Shaping a nanobody against a plant glutathione S-transferase

A phenylalanine sat at the heart of this site, in a surface loop with prolines and glycines to one side and acidic residues to the other. It belonged to our target, a glutathione S-transferase from the flowering plants (Mesangiospermae).

The target sequence was: MEEVNKVKLHGVGANPYSKRVELALRIKGIPYEYIEEDMSNKSQQLLLYNPVYKKIPVLVHNEKPVVESLIILEYIDETWKNNPRLLPDDPFERAKVRFWASFIQQELFEAMTRVVTCDGEVAAKAIDEVDEKMKVLEEGMKEFFPGSGPPFIDSENLGLLDILVCSIFSSYKAYEEVLGVKILDPERNPLIFCWVKTLKELPLVKELYPPHDKLVALLKIVRENALKASSST

The starting nanobody was: EVQLVESGGGLVQPGRSLTLSCAASGFDFEDRIMGWYRQAPGKQRELVAAIKKETIIYADSVKGRFTISRDNAKNSIYLQMNSLRPEDTALYYCAAAEKGYRVFSYWGQGTQVTVSS

The two are predicted to dock like this:
Amino acid sequence: MEEVNKVKLHGVGANPYSKRVELALRIKGIPYEYIEEDMSNKSQQLLLYNPVYKKIPVLVHNEKPVVESLIILEYIDETWKNNPRLLPDDPFERAKVRFWASFIQQELFEAMTRVVTCDGEVAAKAIDEVDEKMKVLEEGMKEFFPGSGPPFIDSENLGLLDILVCSIFSSYKAYEEVLGVKILDPERNPLIFCWVKTLKELPLVKELYPPHDKLVALLKIVRENALKASSST
Amino acid sequence: EVQLVESGGGLVQPGRSLTLSCAASGFDFEDRIMGWYRQAPGKQRELVAAIKKETIIYADSVKGRFTISRDNAKNSIYLQMNSLRPEDTALYYCAAAEKGYRVFSYWGQGTQVTVSS
Repeated sequence: MEEVNKVKLHGVGANPYSKRVELALRIKGIPYEYIEEDMSNKSQQLLLYNPVYKKIPVLVHNEKPVVESLIILEYIDETWKNNPRLLPDDPFERAKVRFWASFIQQELFEAMTRVVTCDGEVAAKAIDEVDEKMKVLEEGMKEFFPGSGPPFIDSENLGLLDILVCSIFSSYKAYEEVLGVKILDPERNPLIFCWVKTLKELPLVKELYPPHDKLVALLKIVRENALKASSST
Repeated sequence: EVQLVESGGGLVQPGRSLTLSCAASGFDFEDRIMGWYRQAPGKQRELVAAIKKETIIYADSVKGRFTISRDNAKNSIYLQMNSLRPEDTALYYCAAAEKGYRVFSYWGQGTQVTVSS
């Protein structure tokens, strides 16, 4: 008897953590049912599946929930091994990829969040931090891109670092428009710039991410709400 | 199980030509990213050329002089090196990426190319 592979994703549209999981499923060619959650009125299923954090995304595979986007990505890669691999098979190469995944998530993404959600001196310092982290990432990524640029990117060889970069930088022009700063500069970060440009041109990525105008509108709302909350003291 | 065996290195005079070969085994060759790297004494290993299907890249220092090619029937890649210079002296490595990945994980033992008068 062939096993039924029923995959559901509980998420929120435009949420970068939900989009990581969607992109991974699409890279693997795995069909899934998308279930939009209302985080102001969380469904009973969401609360049952993730009682500890009560957050999206939640991947439900044959009625078994997996939570936390990076854990979900590794689950997907381990479960569907015959599809394109998100992580290398060699343990040492896999450790190097995991190191940079951690850096992107914990260092770069956190600094970029402060750029959006703060103002004044805190935002100015956060912009400097993003610039510093981008220099570190640019140097670190040279090992993963032979030659002077991102060779051979196509839908057959997208991996974990590509997914995370899409999560952060698919909306970089919206960030620049809303904030009036340059986040991704081809002179300072030529490798990362070419990498992001190439990824955004892939049909798989274009189909998944909202149009620019929608991202600008959503980012303005996120920033406005964050600034109101901080000003209440 | 993956094996990469380079051949064709040697001593040549400046301005001459040399062809390197790499025979691969232990994997599905046709769609694999393959490349040539080199390492001169006291220097870091550097990319020379890489190929996937019809897409090719070259280091700036070898553009117009070197040509990478691939023969899927023989599971081999080649490096045609023309107009050789003393600065091309190095140990040349064949490399392969893991299937569905873009980082080179498999390496041959290398073949020496020495360009001197």

Computation, not experiment, underlay every structure and every effect on binding described here. Numbering ran sequentially along each chain, with no antibody scheme.

That phenylalanine was Phe152, and at the outset the binder's CDR1 and CDR2 loops gathered around it. CDR3 reached toward target Pro88, Phe144 and Asp162. This starting design served as our first running best.

1. We began with I57F in CDR2 and R102S in CDR3. Binder Ile57 had rested on target Pro146, Pro151 and Phe152, while Arg102 had formed a salt bridge with target Asp162. The modelled interface after these swaps was plausibly far less stable. No reliable pose emerged. Serine could not keep the salt bridge, a likely cost, though the bulkier ring may also have mattered.

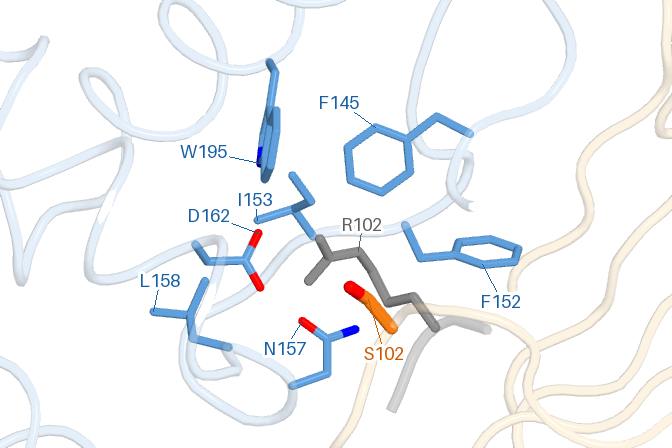
Binder swap R102S is shown near target Ile153, Asn157 and Asp162, with the old side chain gray, the new one orange and target residues blue. In every panel, a dashed line is a polar contact in that particular model; the discussion ignores those that don't recur across predictions.

2. Next came A50V and K53N in CDR2, with V103L in CDR3. Binder Ala50 had touched target Phe152, Val103 had touched target Phe144, and Lys53 had lacked a steady partner. It seemed that these swaps, placed in the running best, were strongly unfavorable to predicted binding. The binder could not be placed with confidence, so crowding by the two larger side chains was only a guess.

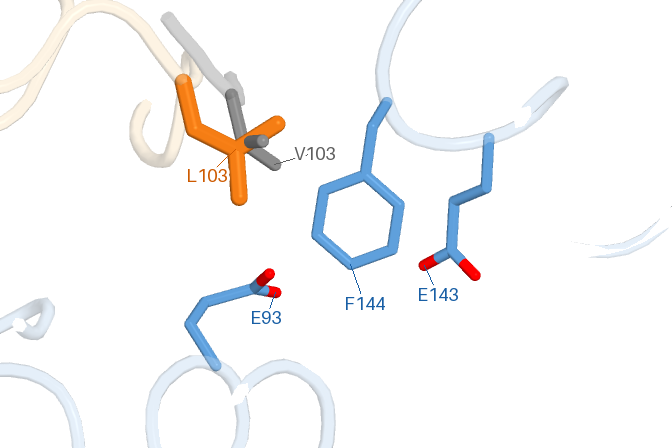
Binder swap V103L is shown with target Glu93, Glu143 and Phe144.

3. This design combined E98V and R102L in CDR3. Binder Glu98 had hydrogen-bonded to the target backbone at Asp89 and Asp90, and Arg102 to that at Asn157, besides making its salt bridge. The variant brought a large predicted loss of affinity. Its pose was uncertain, but hydrocarbon side chains could supply none of those polar bonds, which probably contributed.

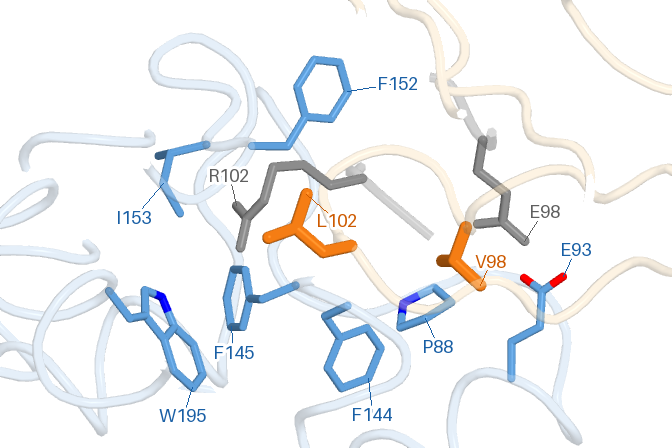
Binder swaps R102L and E98V are shown with target Pro88, Phe152 and Ile153.

4. Within CDR2, I51F, T55K and I57R came together. Binder Ile51 had only grazed target Phe152, whereas Thr55 and Ile57 had leaned on that ring. Here the swaps lowered predicted binding. With no dependable pose, there were no contacts to explain why.

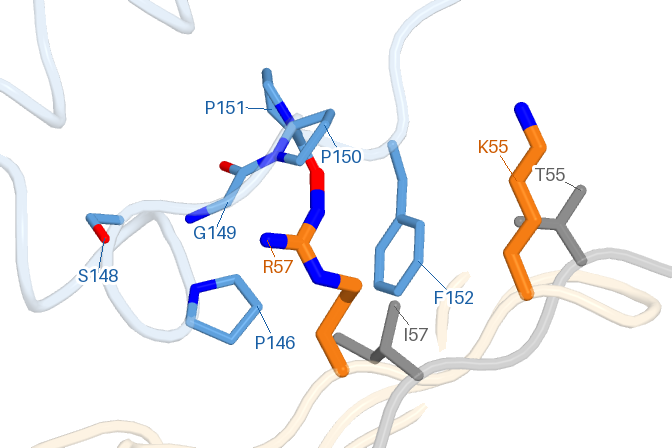
Binder swaps I57R and T55K are shown with target Pro146, Pro150 and Phe152.

5. Then came K52V, E98D and Y101R. In CDR2, binder Lys52 had lain against target Phe152 and paired with Asp154; in CDR3, Glu98 and Tyr101 had met target Pro88. The computed interface afterward was plausibly much less stable. No clear arrangement was found, and the missing lysine charge was just one possible cause.

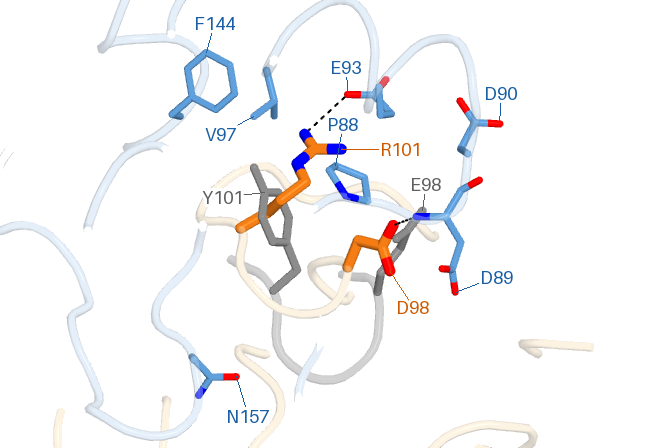
Binder swaps Y101R and E98D are shown with target Pro88, Asp89 and Asp90.

6. The swaps I51F and K52Y replaced the binder isoleucine that grazed target Phe152 and the lysine that paired with target Asp154. In the running best, they seemed favorable to predicted binding, and both were carried forward. Binder Tyr52 lay against target Phe152 and hydrogen-bonded to Asp154 and Asn157, while binder Lys53 took over the salt bridge. Plausibly the loop had gained an aromatic contact without giving up its charge pair. Binder Phe51 still hardly reached the target, though an indirect role remained possible.

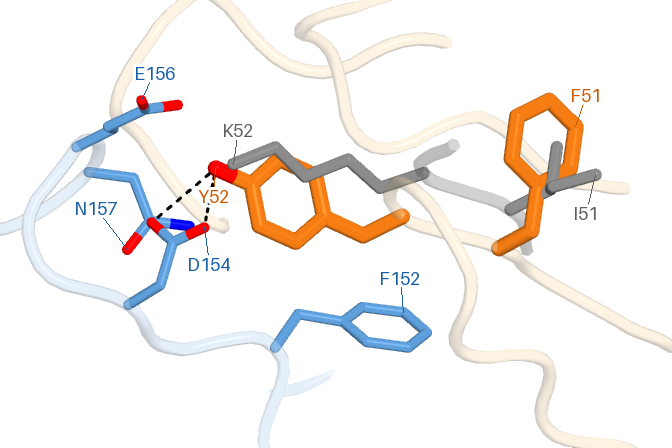
Binder swaps K52Y and I51F are shown with target Phe152, Asp154 and Asn157.

7. Next were F51Y, E98A and R102N. Binder Phe51 had been marginal, Glu98 had held the target's stretch from Pro88 to Asp90, and Arg102 had paired with target Asp162. The prediction for this variant was a loss of affinity. Binder Tyr51 stayed marginal, Ala98 found no steady partner, and Asn102 kept the backbone bond to target Asn157 but offered Asp162 only a neutral hydrogen bond. A looser CDR3 grip seemed the likely reason.

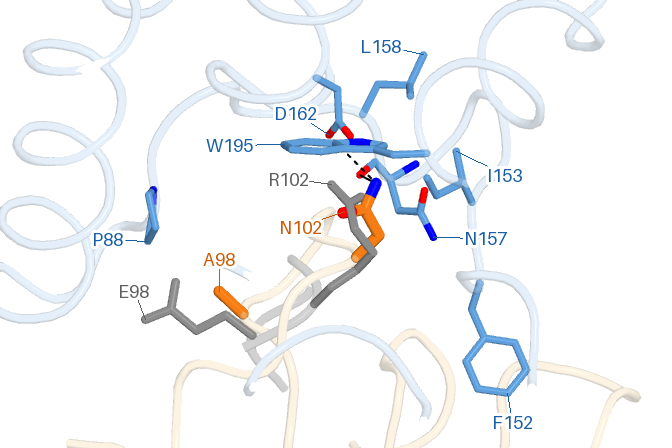
Binder swaps R102N and E98A are shown with target Pro88, Asn157 and Asp162.

8. This design paired Y52K with I57Y. Binder Tyr52 had bonded to target Asp154 and Asn157, and Ile57 had touched the target loop from Pro146 to Phe152. Here the swaps sharply lowered expected binding. Binder Lys52 formed salt bridges with target Asp154 and Glu156, but binder Lys53 lost its own, and Tyr57 missed target Pro146. Apparently the new charge pairs could not make up for what was lost.

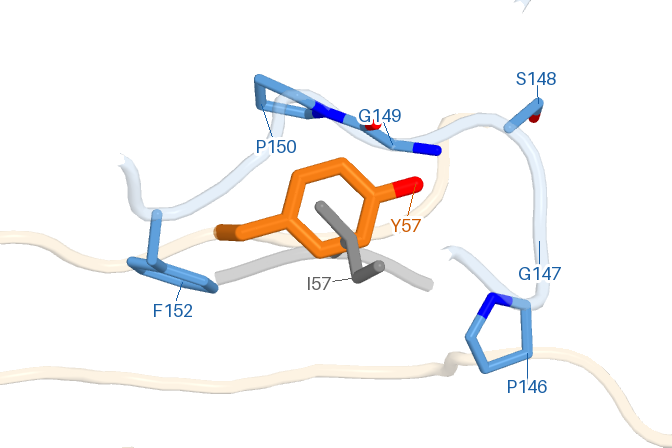
Binder swap I57Y is shown with target Pro146, Gly149, Pro150 and Phe152.

9. Now T55K and I57R appeared with F104P in CDR3. Binder Thr55 and Ile57 had rested on target Phe152, and binder Phe104 on target Pro146. The modelled interface after these swaps was plausibly more stable, and this became the running best. Binder Arg57 hydrogen-bonded to the target backbone at Phe145, Pro146, Gly147, Gly149 and Pro150, and Lys55 to that at Ile153. Binder Tyr58 and Asp60 gained bonds to target Ser148, while binder Pro104 made no steady contact and Glu98 loosened. Arginine's hydrogen-bond donors probably suited the exposed carbonyls of this glycine-rich loop. Yet the same two CDR2 swaps had been in design 4, so any benefit apparently depended on binder Tyr52, Pro104 or both.

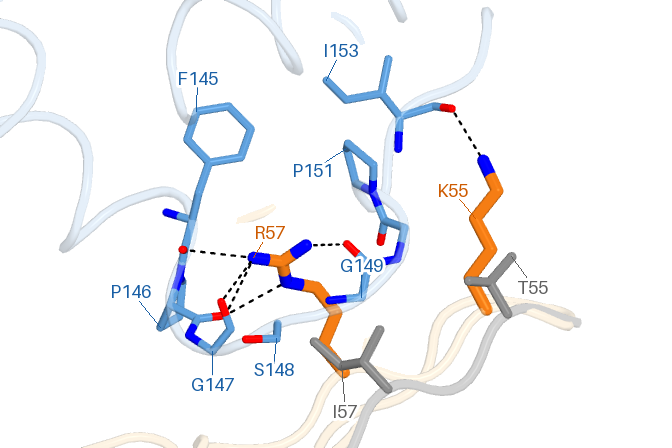
Binder swaps I57R and T55K are shown with target Phe145 through Pro151 and Ile153.

10. The swaps Y52K and R57I restored two starting residues. Binder Tyr52 had engaged target Phe152 and Asp154, and Arg57 the target's loop backbone. Placed in the running best, the pair seemed very unfavorable to predicted binding. No trustworthy pose resulted, though isoleucine's inability to make arginine's hydrogen bonds was a likely factor.

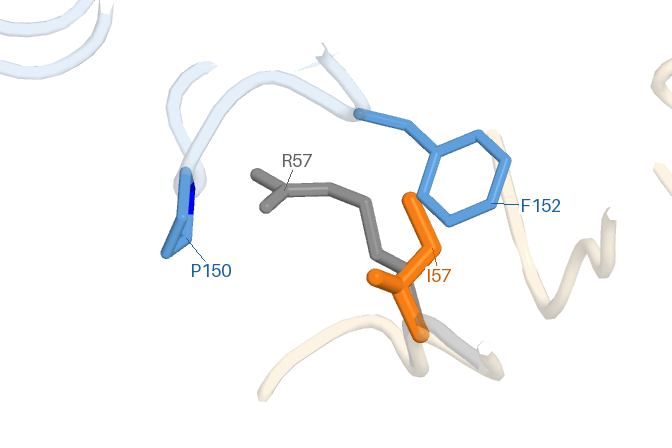
Binder swap R57I is shown with target Pro150 and Phe152, the old binder laid onto the new pose.

11. Then came Y52I, K55W and Y101R. Binder Tyr52 and Lys55 had flanked target Phe152, while Tyr101 had lain along target Arg85, Leu87 and Pro88 and bonded to Asp89. This variant gave a steep predicted fall in affinity. Its placement was unresolved, so no single swap could be blamed.

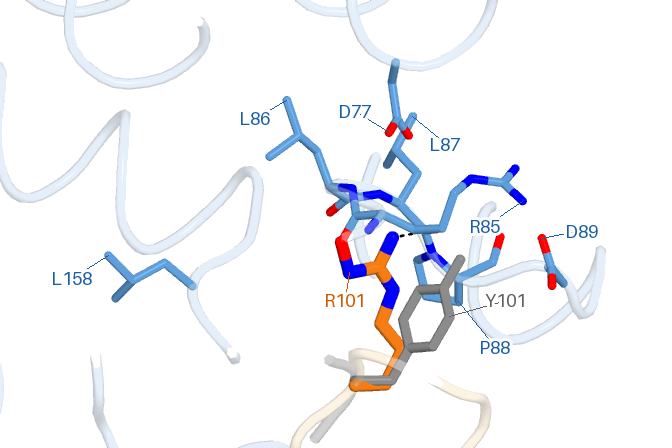
Binder swap Y101R is shown with target Arg85, Leu87, Pro88 and Asp89.

12. With R57S and Y101K, the binder exchanged the arginine on the target's loop backbone and the tyrosine beside target Pro88. Here the swaps reduced computed binding. Binder Ser57 touched only target Phe152, and Lys101 only target Arg85. Binder Lys55 and Tyr58 also lost their bonds to the target backbone, suggesting that the arginine had helped seat its neighbors.

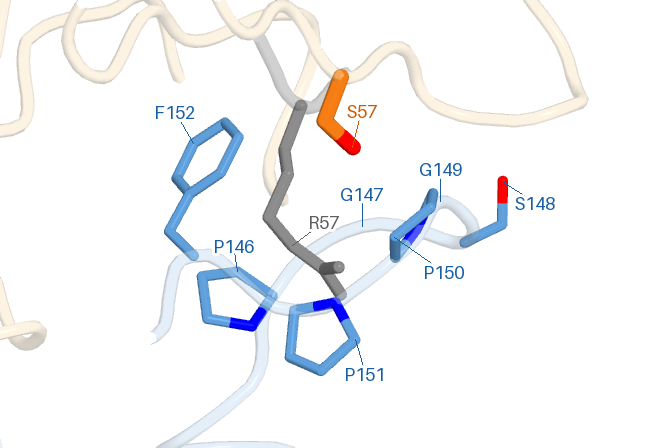
Binder swap R57S is shown with the target loop from Pro146 to Phe152.

13. This design carried Y52V, I56V and R57L, all in CDR2. Binder Ile56 had only brushed the target loop, whereas Tyr52 and Arg57 had hydrogen-bonded to it. The predicted interface afterward was plausibly far less stable. No convincing pose appeared; presumably these aliphatic side chains left the loop's polar groups without partners.

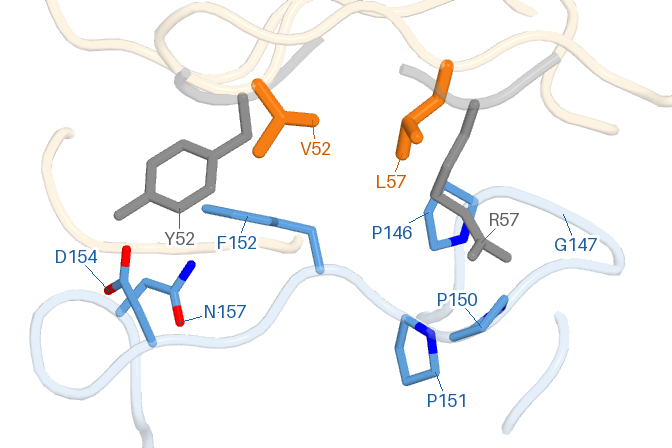
Binder swaps R57L and Y52V are shown with target Pro146, Phe152 and Asp154.

14. Next came Y52D and V103M. Binder Tyr52 had bonded to target Asp154, and Val103 had by now settled against target Glu93. In the running best, these swaps seemed highly unfavorable to modelled binding. The pose shifted, with binder Met103 meeting target Phe144, Phe145 and Leu161. Binder Asp52 sat close to target Asp154, and binder Lys53 lost its salt bridge, making repulsion between the two acids a likely contributor.

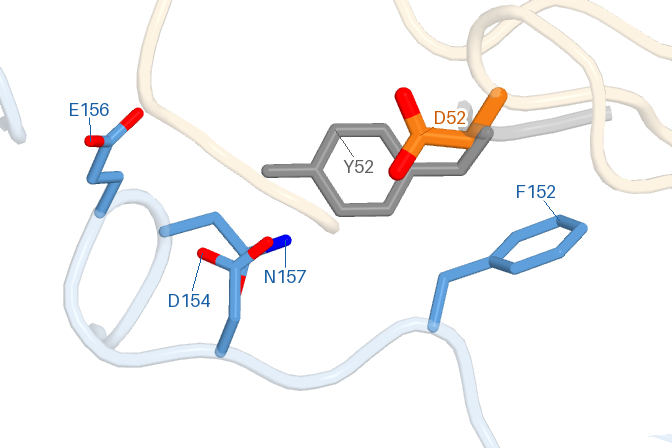
Binder swap Y52D is shown with target Phe152, Asp154, Glu156 and Asn157.

15. In CDR3, E98N accompanied Y101W. Binder Glu98 had sat near the like charge of target Asp89, and Tyr101 had hydrogen-bonded to that aspartate and the target's Leu87 backbone. The variant showed a predicted affinity loss. Binder Asn98 scarcely reached the target, while Trp101 spread over target Arg85 through Pro88 and Val97 without either bond. Broader packing and relief of the charge clash apparently did not repay the lost bonds.

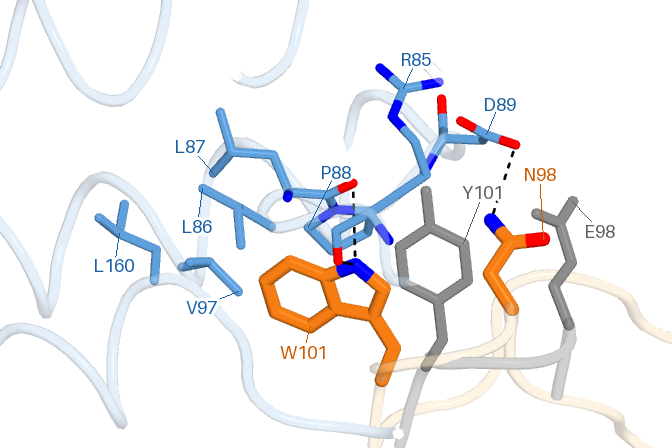
Binder swaps Y101W and E98N are shown with target Arg85 through Asp89 and Val97.

16. The swaps F51I and R57I replaced the binder ring that grazed target Phe152 and the arginine along the target's loop backbone. Here they greatly lowered predicted binding. The binder moved, Ile51 remained marginal, and Ile57 touched only target Phe152. Binder Glu98 regained contacts, but Lys55 and Tyr58 lost their backbone bonds as in design 12, again suggesting a network built around the arginine.

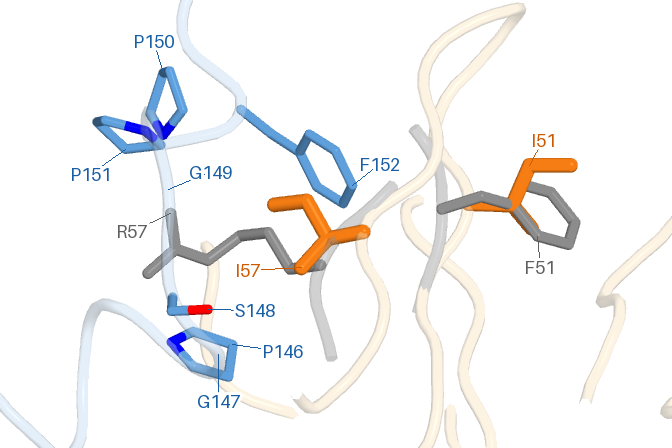
Binder swaps R57I and F51I are shown with target Pro146 through Phe152.

17. This design joined Y58S in CDR2 with V103M. Binder Tyr58 had bonded backbone to backbone with target Ser148, and Val103 had touched target Glu93. The modelled interface after these swaps was plausibly more stable, and both were kept. Binder Ser58 preserved the backbone bond, which needed no ring, and Met103 lay against target Glu143 and Phe144, although binder Tyr101 lost its hold on target Arg85 and Asp89. Methionine's flexible reach may have helped, but it was never tried alone and had not rescued design 14.

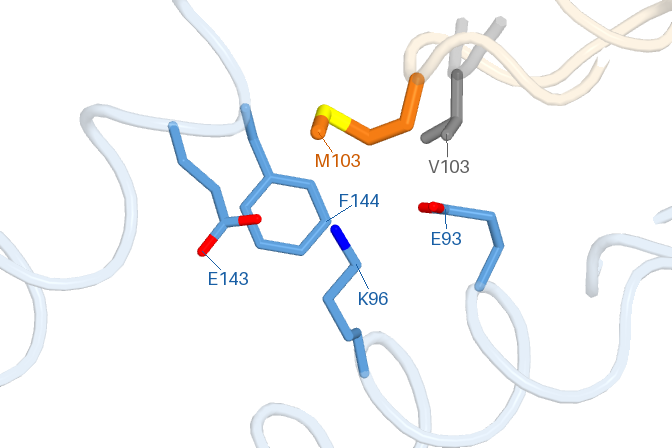
Binder swap V103M is shown with target Glu93, Lys96, Glu143 and Phe144.

Design 17 was the overall best, predicted to bind far better than the start. It carried I51F, K52Y, T55K, I57R, Y58S, V103M and F104P.

Its sequence was: EVQLVESGGGLVQPGRSLTLSCAASGFDFEDRIMGWYRQAPGKQRELVAAFYKEKIRSADSVKGRFTISRDNAKNSIYLQMNSLRPEDTALYYCAAAEKGYRMPSYWGQGTQVTVSS

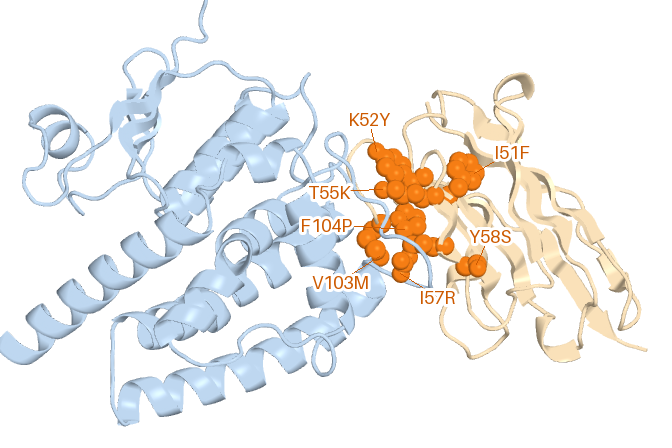
The whole final complex is shown with the target pale blue, the binder pale orange and the side chains that differ from the start as orange spheres.

So what did this target want? The predictions favored enclosing its Phe152, here with binder Ile33, Ala50, Tyr52, Lys55 and Arg57, while satisfying the polar groups around that ring. In CDR2, this meant a hydrogen-bonding aromatic at 52, a positive charge at 53 for target Asp154 and Glu156, and long hydrogen-bond donors at 55 and 57 for the target's loop backbone. The binder's backbone at 58 and framework Asp60 held target Ser148.

In CDR3, the predictions favored arginine at 102 facing target Asp162, glutamate at 98 and tyrosine at 101 near target Pro88, and tentatively a flexible hydrophobic side chain at 103 against target Phe144. They went against every design that gave up binder Tyr52, Arg57, Glu98, Tyr101 or Arg102, including one that set an acid beside target Asp154. Because swaps always came in groups, these preferences remained inferences, but the recurring warning was against trading a well-placed hydrogen bond or salt bridge for hydrophobic contact alone.